# Nanobody Edits Against NAD(P)H-hydrate Epimerase

The target is a bacterial NAD(P)H-hydrate epimerase, and the binder is a nanobody.

Target sequence: MLAISCDEMKAMDRYAIDNIGIPSIVLMENAALRVIANIDMGSIDSFTIICGIGNNGGDGLTIARHLILKEKVVELFIIGDLDKGTKDFNINLNILNNMDVNYVHITDDRGLNDLKTSINNNKLIIDSIFGIGLTRDVKGLFYKAIDIINRHSKTILSVDIPSGLDGDTGEVLGISVKAKRTVTFHRVKKGMMNNKDYTGEIIVEDIGIPGKATQKILQQSL

Starting binder sequence: QVQLQESGGGLVQAGGSLRLSCAASGRTLSNYAVGWFRQAPGKEREFVAAIFGSAGRTYDADSVKGRFAISRDNAKNTVYLQMNSLKPEDTAVYYCAAAFGAVLIYRPEAYKYWGQGTQVTVSS

A model of the two together, with the target as the first chain:
């Protein structure tokens, strides 16, 4: 199985949604369930989940919901401008709000200190901050959050790609999460190859994108 | 909706013991984080202890570790705080609080439902 570019992955998603008609929220739900399938639920009962406001963050919110329903300890953090959340991020955030689920919106050093405390008290840290859409160096509160994650976490699982890793080049964009394991969706991204110090073990999960979408996009990329 | 009622407060001499109760109505506590907080005059509300999850994982503030124990009786829908080796600095109004799902256990703003509080006074 060949590694693909971030643009190829995005195009496969778009084709599955627009041309084949799979609602994007269905793909997000599948992604979250596949991440959970890779967690040893018999031994891990406490989680810190850090979400950005894009679709990688939406995956994290969905993971949080399922873990909460399984009666796990879940401490949920969101970083980024909530007014700029993607459609599917907002759907899953609204679901959590309707369930009366609390979270910490990191906007300053107090939120960062809360994150540090949470990481010290929980067994698994789930990185859902940035996915394949990251194109600029990580700065500011995001940089500080990833620095805290790297310094204080016992075990880190990254959703799709370690936050801060360029999915095409494998270069670190300012700072990157150093995951023990990365659960990536549909295909391995080019930047993940030979990057074990950041990705850890790479697990590729099928989230229900039909082969027709893959074939169509790979023909166009030639 | 969860309604919480604390009981068991009172006056006790230093070195003594009290057991606080937090009875819930409206919903079962087994799916909630339930915490005890305390507030002394002129001070901010302070985390004491919490219990969460079906396995009943407990959390204790350093100031009470080894002296206080939180527990839960699901059949009575009640959470207890056993307070031993009490000190005058433990004097405060003790509040029971509950939150569903993901919660930062140590922070009072993470808790949605609060009782009215029960006074604990420890005399020297």
């Amino acid at each position: 199985m060949l590694a693909i570019s971030c643009d190829e992955m995005k195009a496969m998603d778009r084709y599955a949604i627009d041309n084949i008609g799979i609602p994007s929220i269905v793909l997000m739900e599948n992604a979250a369930l596949r991440v959970i399938a890779n967690i040893d639920m018999g031994s891990i009962d406490s989680f810190t989940i850090i979400c950005g406001i894009g679709n990688n963050g939406g995956d994290g919110l969905t993971i949080a919901r399922h873990l909460i329903l399984k009666e796990k300890v879940v401490e949920l953090f969101i970083i980024g401008d909530l007014d700029k959340g993607t459609k599917d991020f907002n759907i899953n955030l609204n679901i959590l709000n309707n369930m009366d689920v609390n979270y910490v919106h990191i906007t300053d050093d107090r939120g960062l200190n809360d994150l540090k405390t949470s990481i010290n008290n929980n067994k698994l840290i789930i990185d859902s901050i940035f996915g394949i859409g990251l194109t600029r160096d990580v700065k500011g509160l995001f940089y500080k959050a990833i620095d805290i994650i790297n310094r204080h976490s016992k075990t880190i699982l990254s959703v799709d790609i370690p936050s801060g890793l360029d999915g095409d080049t494998g270069e670190v964009l300012g700072i990157s999460v150093k995951a023990k394991r990365t659960v990536t969706f549909h295909r391995v991204k080019k930047g993940m190859m030979n990057n074990k110090d950041y990705t850890g073990e790479i697990i590729v999960e099928d989230i229900g994108i039909p082969g027709k979408a893959t074939q169509k996009i790979l023909q166009q990329s030639l | 909706q969860v309604q919480l009622q604390e009981s068991g407060g009172g006056l006790v001499q230093a070195g003594g013991s009290l057991r606080l109760s937090c009875a819930a109505s409206g919903r079962t506590l087994s799916n909630y984080a339930v915490g005890w907080f305390r507030q002394a005059p002129g001070k901010e509300r302070e985390f004491v202890a919490a219990i969460f999850g079906s396995a009943g994982r407990t959390y204790d503030a350093d100031s009470v570790k080894g002296r206080f124990a939180i527990s839960r009786d699901n059949a009575k829908n009640t959470v207890y705080l056993q307070m031993n080796s009490l000190k005058p600095e433990d004097t405060a109004v003790y509040y029971c609080a509950a939150a569903f799902g993901a919660v930062l256990i140590y922070r009072p703003e993470a808790y949605k439902y609060w009782g009215q509080g029960t006074q604990v006074t420890v005399s020297s």

Every structure and every outcome below is computed by a prediction model, and none has been tested in an experiment.

## A110Q

Position 110 sits in CDR3, counting residues in order along the chain rather than by an antibody numbering scheme. The edit replaces the binder's small Ala110 with glutamine, which is longer and polar. The starting design has no reliable predicted placement on the target, so we cannot say what Ala110 touches.

Carrying A110Q, the binder is probably a stronger binder than the best design so far. The variant becomes the new best. Gln110 now makes a hydrogen bond to the target's Asn102, but through its backbone, so the contact does not show what the new side chain itself contributes.

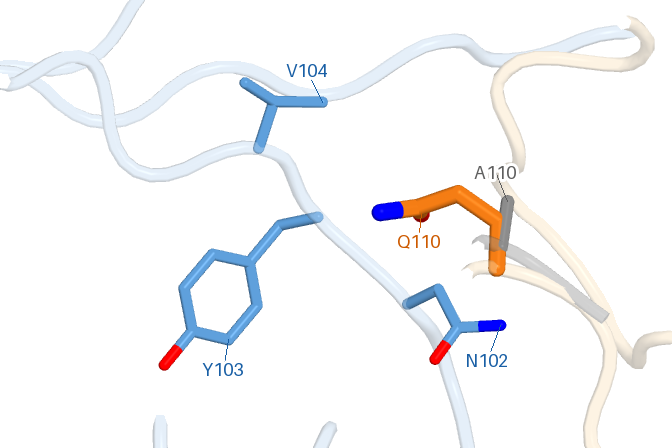
Close-up of A110Q with the target's Asn102, Tyr103 and Val104; the old side chain is gray, the new one orange and the target's residues blue. Only one of the repeated predictions is pictured each time, with dashes for its possible hydrogen bonds; only those that persist from model to model count as bonds in the text.

## S54H

Ser54 is in CDR2. It pairs backbone to backbone with the target's Glu71 through a hydrogen bond, and also rests against that residue. The edit puts histidine here.

Swap in S54H and the binder ends up, by prediction, a weaker binder. Serine stays. The variant has no dependable predicted placement, so its contacts cannot be read. One possible reason is that histidine's stiff, bulky ring fits less easily than serine's small side chain.

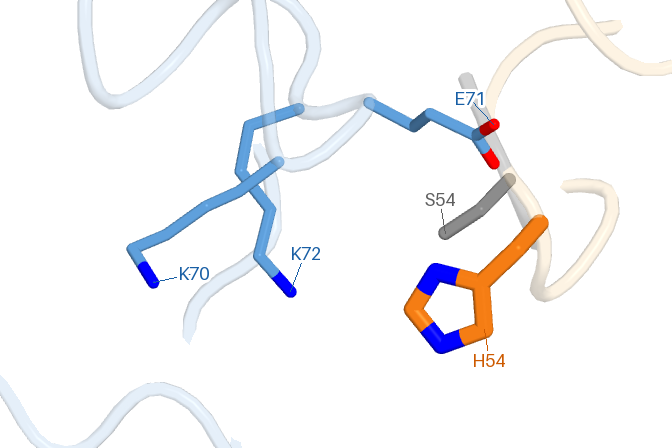
Close-up of S54H with the target's Lys70, Glu71 and Lys72.

## F52Y

Phe52, also in CDR2, lies against the target's Val73. The edit to tyrosine keeps the aromatic ring and adds a hydroxyl group.

When F52Y is introduced into the best design so far, predicted binding to the target improves, and the edit is kept. Tyr52 still rests on Val73, and its side chain now hydrogen-bonds to the backbone of Val74. The likely reason is that the polar group adds a contact without costing the greasy one.

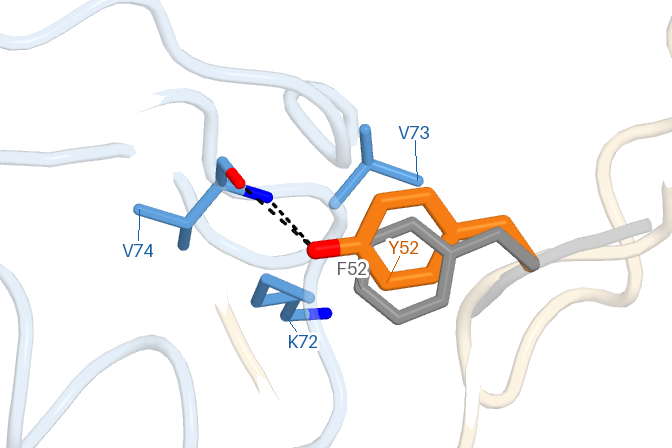
Close-up of F52Y with the target's Lys72, Val73 and Val74.

## F100Y

Phe100 is in CDR3, where it nestles against three hydrophobic target residues, Ile68, Met99 and Val101. The edit again turns phenylalanine into tyrosine.

If you make F100Y in this binder, predicted binding to the target stays put. The edit is not carried forward. Tyr100 touches the same three residues, and away from the edit, the binder's Ser54 gains a side-chain hydrogen bond to the backbone of Glu71. The near tie probably reflects how alike the two rings are, since the added hydroxyl finds no target partner of its own.

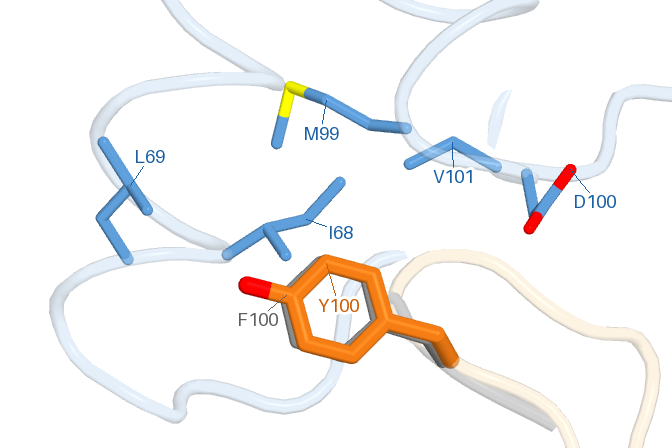
Close-up of F100Y with the target's Ile68, Leu69, Met99, Asp100 and Val101.

## G101R

Next door in CDR3, Gly101 only grazes the target's Ile68, Val74 and Val101. The edit swaps the smallest residue for a long, positively charged one.

The G101R variant's affinity for the target is estimated to be lower than that of the best design so far, so glycine remains. Yet Arg101 gains plenty: a salt bridge with Glu71, contact with Ile68 and Glu71, and a hydrogen bond to Ile68's backbone. Meanwhile, the binder's Asn31 and Ser54 lose contacts with Glu71, and Gln110 no longer rests against Asn102. Perhaps the large side chain gains less than it displaces.

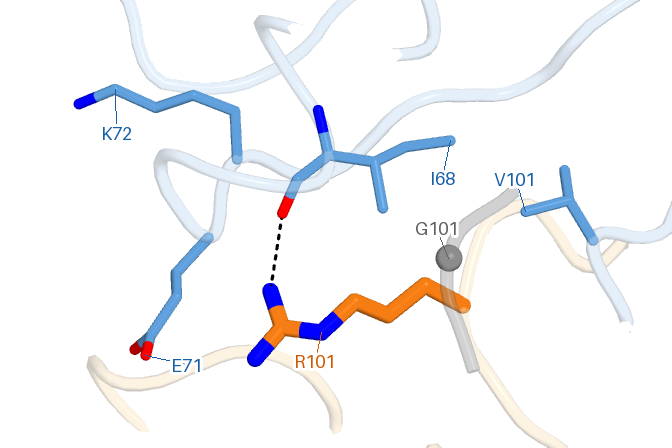
Close-up of G101R with the target's Ile68, Glu71, Lys72 and Val101.

## S54P

We return to Ser54, with its backbone pairing to the target's Glu71 and its light contact there. This time the edit is proline.

Carrying S54P, the binder is probably a far weaker binder than the best design so far, and it is set aside. No trustworthy placement is predicted. Proline stiffens the chain and lacks the backbone N–H that other residues have, which may upset the backbone pairing here.

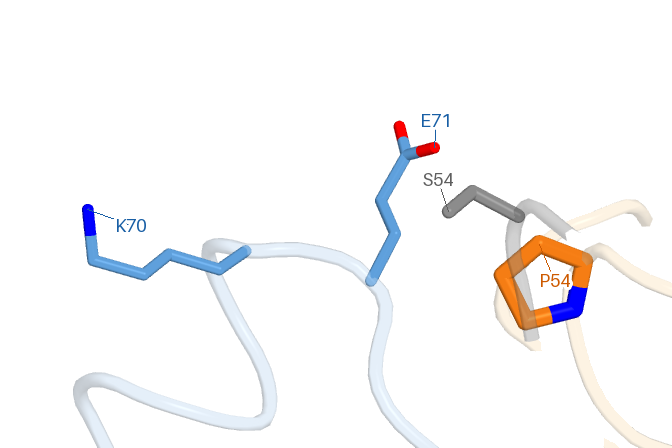
Close-up of S54P with the target's Lys70 and Glu71.

## R57N

Arg57 in CDR2 reaches the target with its side chain, hydrogen-bonding to Ser46 and to the backbone of Asn121. Asparagine, the replacement, is still polar but shorter and uncharged.

Swap in R57N and the binder ends up, by prediction, a much weaker binder. Arginine is retained. The model offers no clear placement for the variant, but asparagine is probably too short to make both of arginine's contacts.

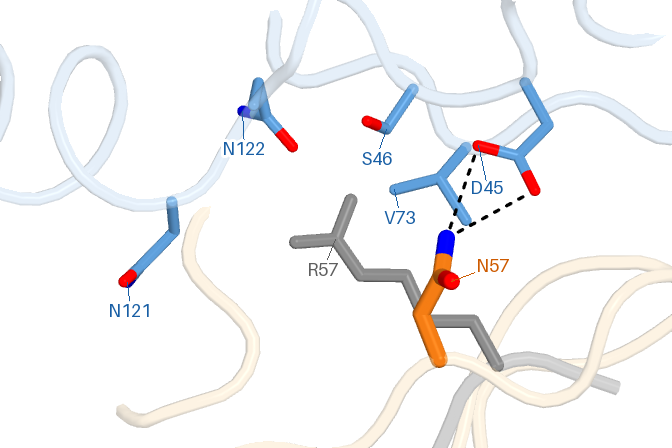
Close-up of R57N with the target's Asp45, Ser46, Val73, Asn121 and Asn122.

## Y52D

Tyr52, adopted earlier, rests on the target's Val73 and hydrogen-bonds to the backbone of Val74. The edit replaces it with aspartate, which is small and negatively charged.

When Y52D is introduced into the best design so far, predicted binding to the target declines sharply, and tyrosine holds its place. The predicted placement becomes unreliable. Aspartate has no ring to lay against Val73, and a charge is a poor match for a hydrophobic neighbor, which likely explains the loss.

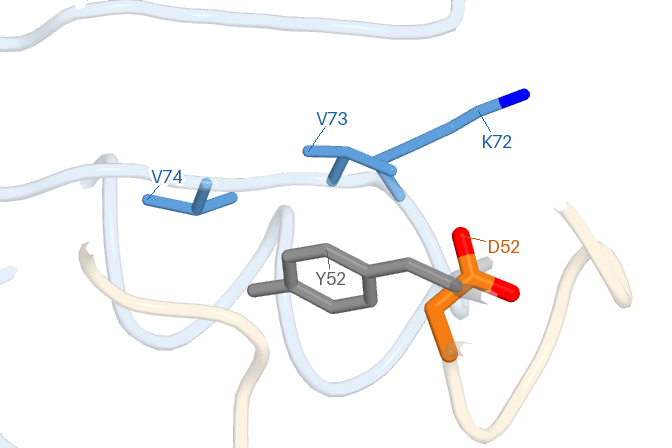
Close-up of Y52D with the target's Lys72, Val73 and Val74.

## A102Q

The binder's Ala102, in CDR3, rests against the target's Val74 and forms a backbone-to-backbone hydrogen bond with the target's Asn102. The edit brings in glutamine, longer and polar.

If you make A102Q in this binder, predicted binding to the target goes down by a wide margin. Alanine stays. With no firm placement to inspect, the best inference is one of size and polarity: a small methyl group suits the spot beside Val74 better than a long amide.

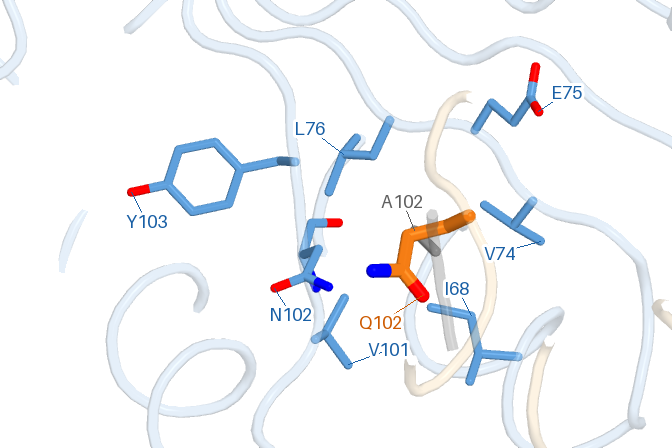
Close-up of A102Q with the target's Ile68, Val74, Glu75, Leu76, Val101, Asn102 and Tyr103.

## L104K

Leu104 in CDR3 lies against the target's Glu75, Phe77, Val104 and Asp114, a mix of greasy and acidic neighbors. The edit is to lysine, so you might ask which neighbors matter more.

The L104K variant's affinity for the target is estimated to be far lower than that of the best design so far, and leucine is kept. The variant has no confident predicted placement. Lysine's positive charge could in principle suit the two acids, so the loss hints that leucine's hydrophobic contact counts for more.

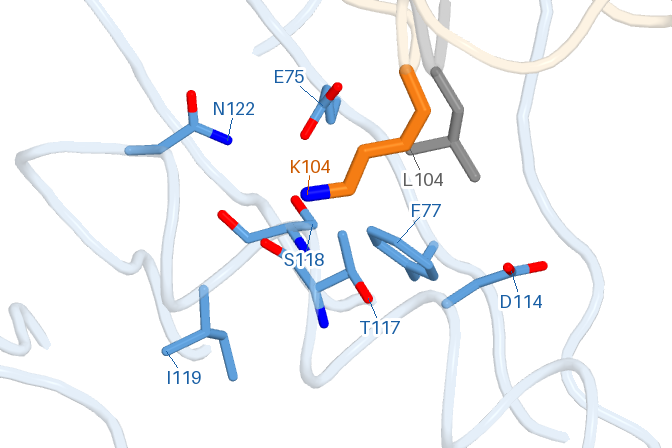
Close-up of L104K, laid onto the earlier design's pose, with the target's Glu75, Phe77, Asp114, Thr117, Ser118, Ile119 and Asn122.

## Y106I

Tyr106, further along CDR3, rests against the target's Thr117. Isoleucine keeps some hydrophobic bulk but gives up both the ring and the hydroxyl.

Carrying Y106I, the binder is probably a far weaker binder than the best design so far. The edit is dropped. Its placement on the target is not predicted reliably, but the loss suggests that greasy bulk alone cannot stand in for tyrosine here.

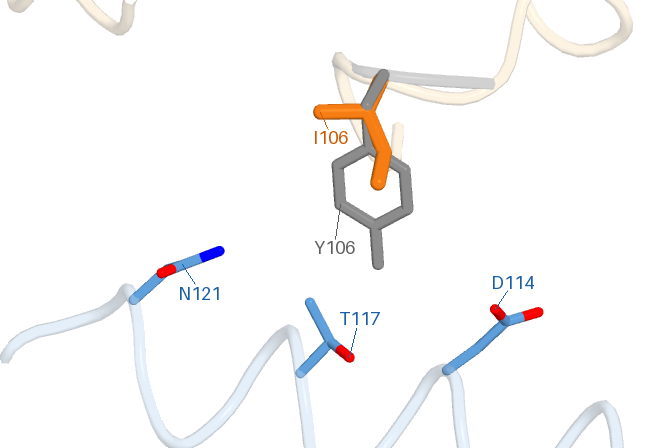
Close-up of Y106I, laid onto the earlier design's pose, with the target's Asp114, Thr117 and Asn121.

## Y59I

Tyr59, at the far end of CDR2, has only slight contact with the target's Val73 and Asn122. The edit is the same kind of swap, tyrosine to isoleucine.

Swap in Y59I and the binder ends up, by prediction, a much weaker binder, so tyrosine remains. Again there is no dependable placement. Such slight contacts do not explain so large a drop, and the reason stays open.

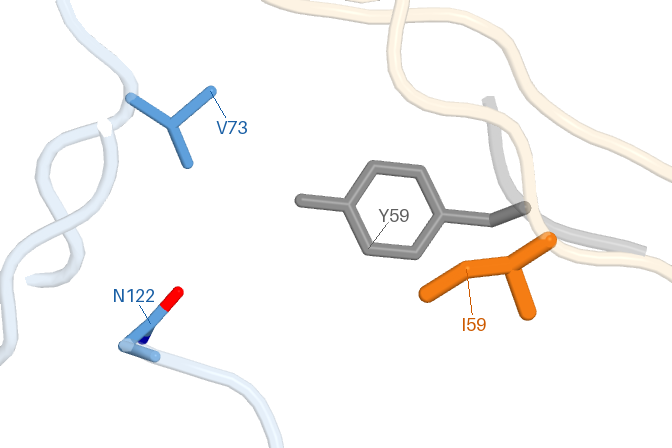
Close-up of Y59I with the target's Val73 and Asn122.

## N31G

Asn31 is in CDR1 and lies against the target's Glu71. The edit to glycine removes the side chain altogether.

When N31G is introduced into the best design so far, predicted binding to the target improves. Glycine is carried forward. Gly31 has only a trace of contact with Glu71, so the contacts do not explain the gain.

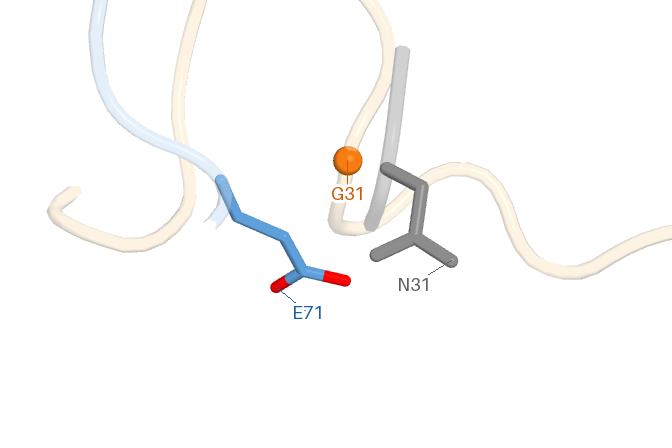
Close-up of N31G with the target's Glu71.

## Y52F, F100Y and I105V

This variant makes three edits at once. Y52F removes the hydroxyl that hydrogen-bonds to Val74's backbone, while Tyr52's ring rests on Val73. F100Y changes a ring that now lies against the target's Ile68. I105V trims a CDR3 side chain that just brushes Glu75.

If you make Y52F, F100Y and I105V in this binder, predicted binding to the target goes up by a wide margin, and all three are adopted. Phe52 keeps Val73 but loses the hydrogen bond. Tyr100 touches Ile68, Met99 and Val101, and Val105 has no steady target contact. Elsewhere, the binder's Arg107 now rests against the target's Arg110, while Arg57 loses its bond to Ser46. Because the edits arrive together, the gain cannot be assigned to any one of them.

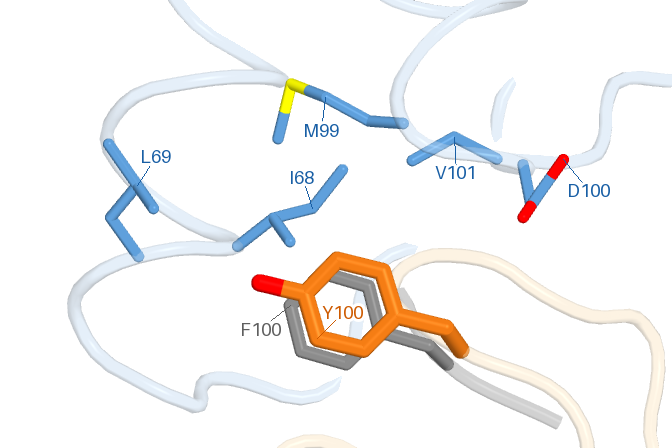
Close-up of F100Y with the target's Ile68, Leu69, Met99, Asp100 and Val101.

## S54Q

Ser54 now holds the target's Glu71 with two hydrogen bonds, one backbone to backbone and one from its side chain to Glu71's backbone. The edit is to glutamine, longer but still polar and uncharged.

The S54Q variant's affinity for the target is estimated to be close to that of the best design so far, and serine is left in place. Gln54 keeps the backbone pairing and rests against Glu71, which may make up for the lost side-chain bond.

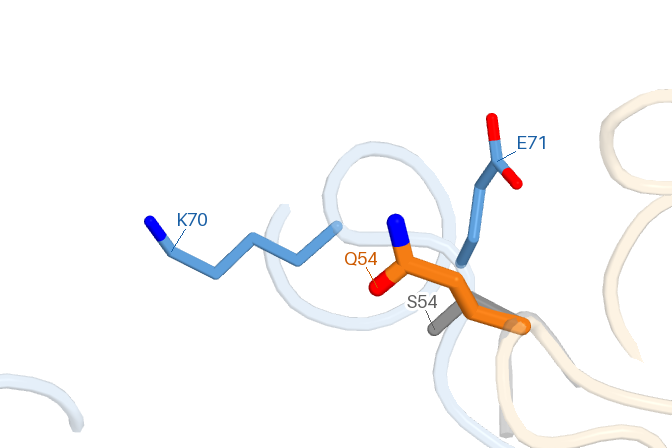
Close-up of S54Q with the target's Lys70 and Glu71.

## G53E

Gly53 in CDR2 makes faint contact with the target's Glu71 and Val73. The edit introduces a negatively charged glutamate.

Carrying G53E, the binder is probably a far weaker binder than the best design so far, and glycine stays. Glu53 sits close to Glu71, and Ser54 loses its backbone pairing there. Arg57 and Gln110 gain side-chain hydrogen bonds, to Ser46 and to Tyr103's backbone. Repulsion between the two negative charges is the likely reason for the drop.

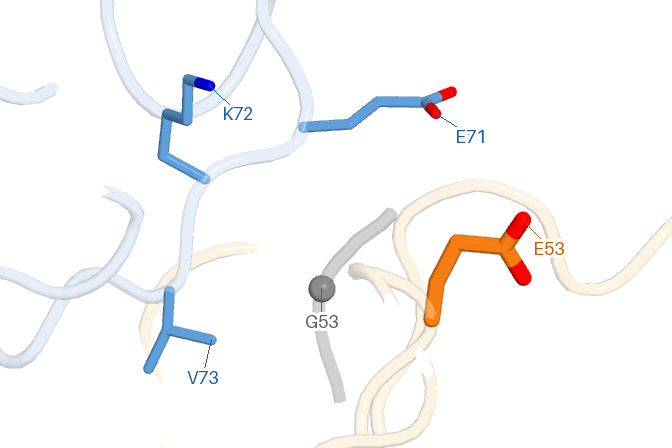
Close-up of G53E with the target's Glu71, Lys72 and Val73.

## The Overall Best Design

The best design overall combines N31G, F100Y, I105V and A110Q, with position 52 back to its original phenylalanine. It is predicted to bind far better than the starting design.

Final binder sequence: QVQLQESGGGLVQAGGSLRLSCAASGRTLSGYAVGWFRQAPGKEREFVAAIFGSAGRTYDADSVKGRFAISRDNAKNTVYLQMNSLKPEDTAVYYCAAAYGAVLVYRPEQYKYWGQGTQVTVSS

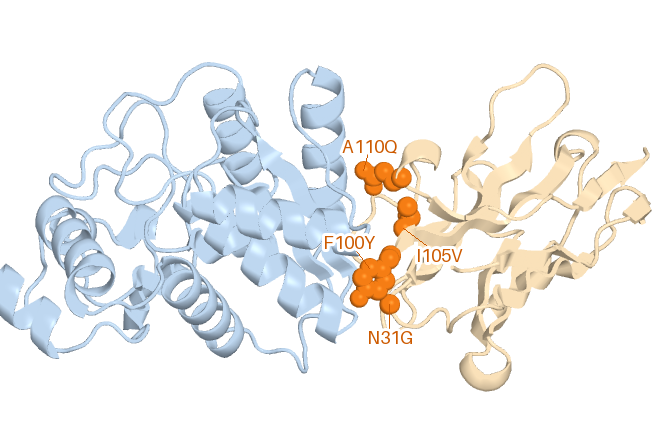
The whole final complex, with the target pale blue, the binder pale orange and the side chains that differ from the start shown as orange spheres.

## What This Target Wants from a Binder

The predictions favor a hydrophobic core in CDR3. Leu104 should stay greasy, Ala102 small, and position 100 aromatic, with phenylalanine and tyrosine nearly equal when compared alone. Tyr106 is worth keeping, since isoleucine fails there. Gly101 is better left small: arginine's new salt bridge does not rescue it.

In CDR2, position 52 wants an aromatic ring against Val73, not a charge. Tyrosine wins there at first, yet phenylalanine returns within the three-edit gain, so the choice between them remains open. Arg57 needs its length and polar reach. Position 54 accepts serine or glutamine beside Glu71, but not histidine or proline. Avoid a negative charge at position 53, and keep Tyr59 even though its contacts don't say why.

Glycine at 31 and glutamine at 110 are also favored, for reasons the contacts leave unclear, and valine at 105 is untested alone. The final model also shows salt bridges from the binder's Arg107 to Asp114, Glu109 to Arg110 and Lys112 to Asp100. No edit tests these, but matching charges to this part of the target looks sensible.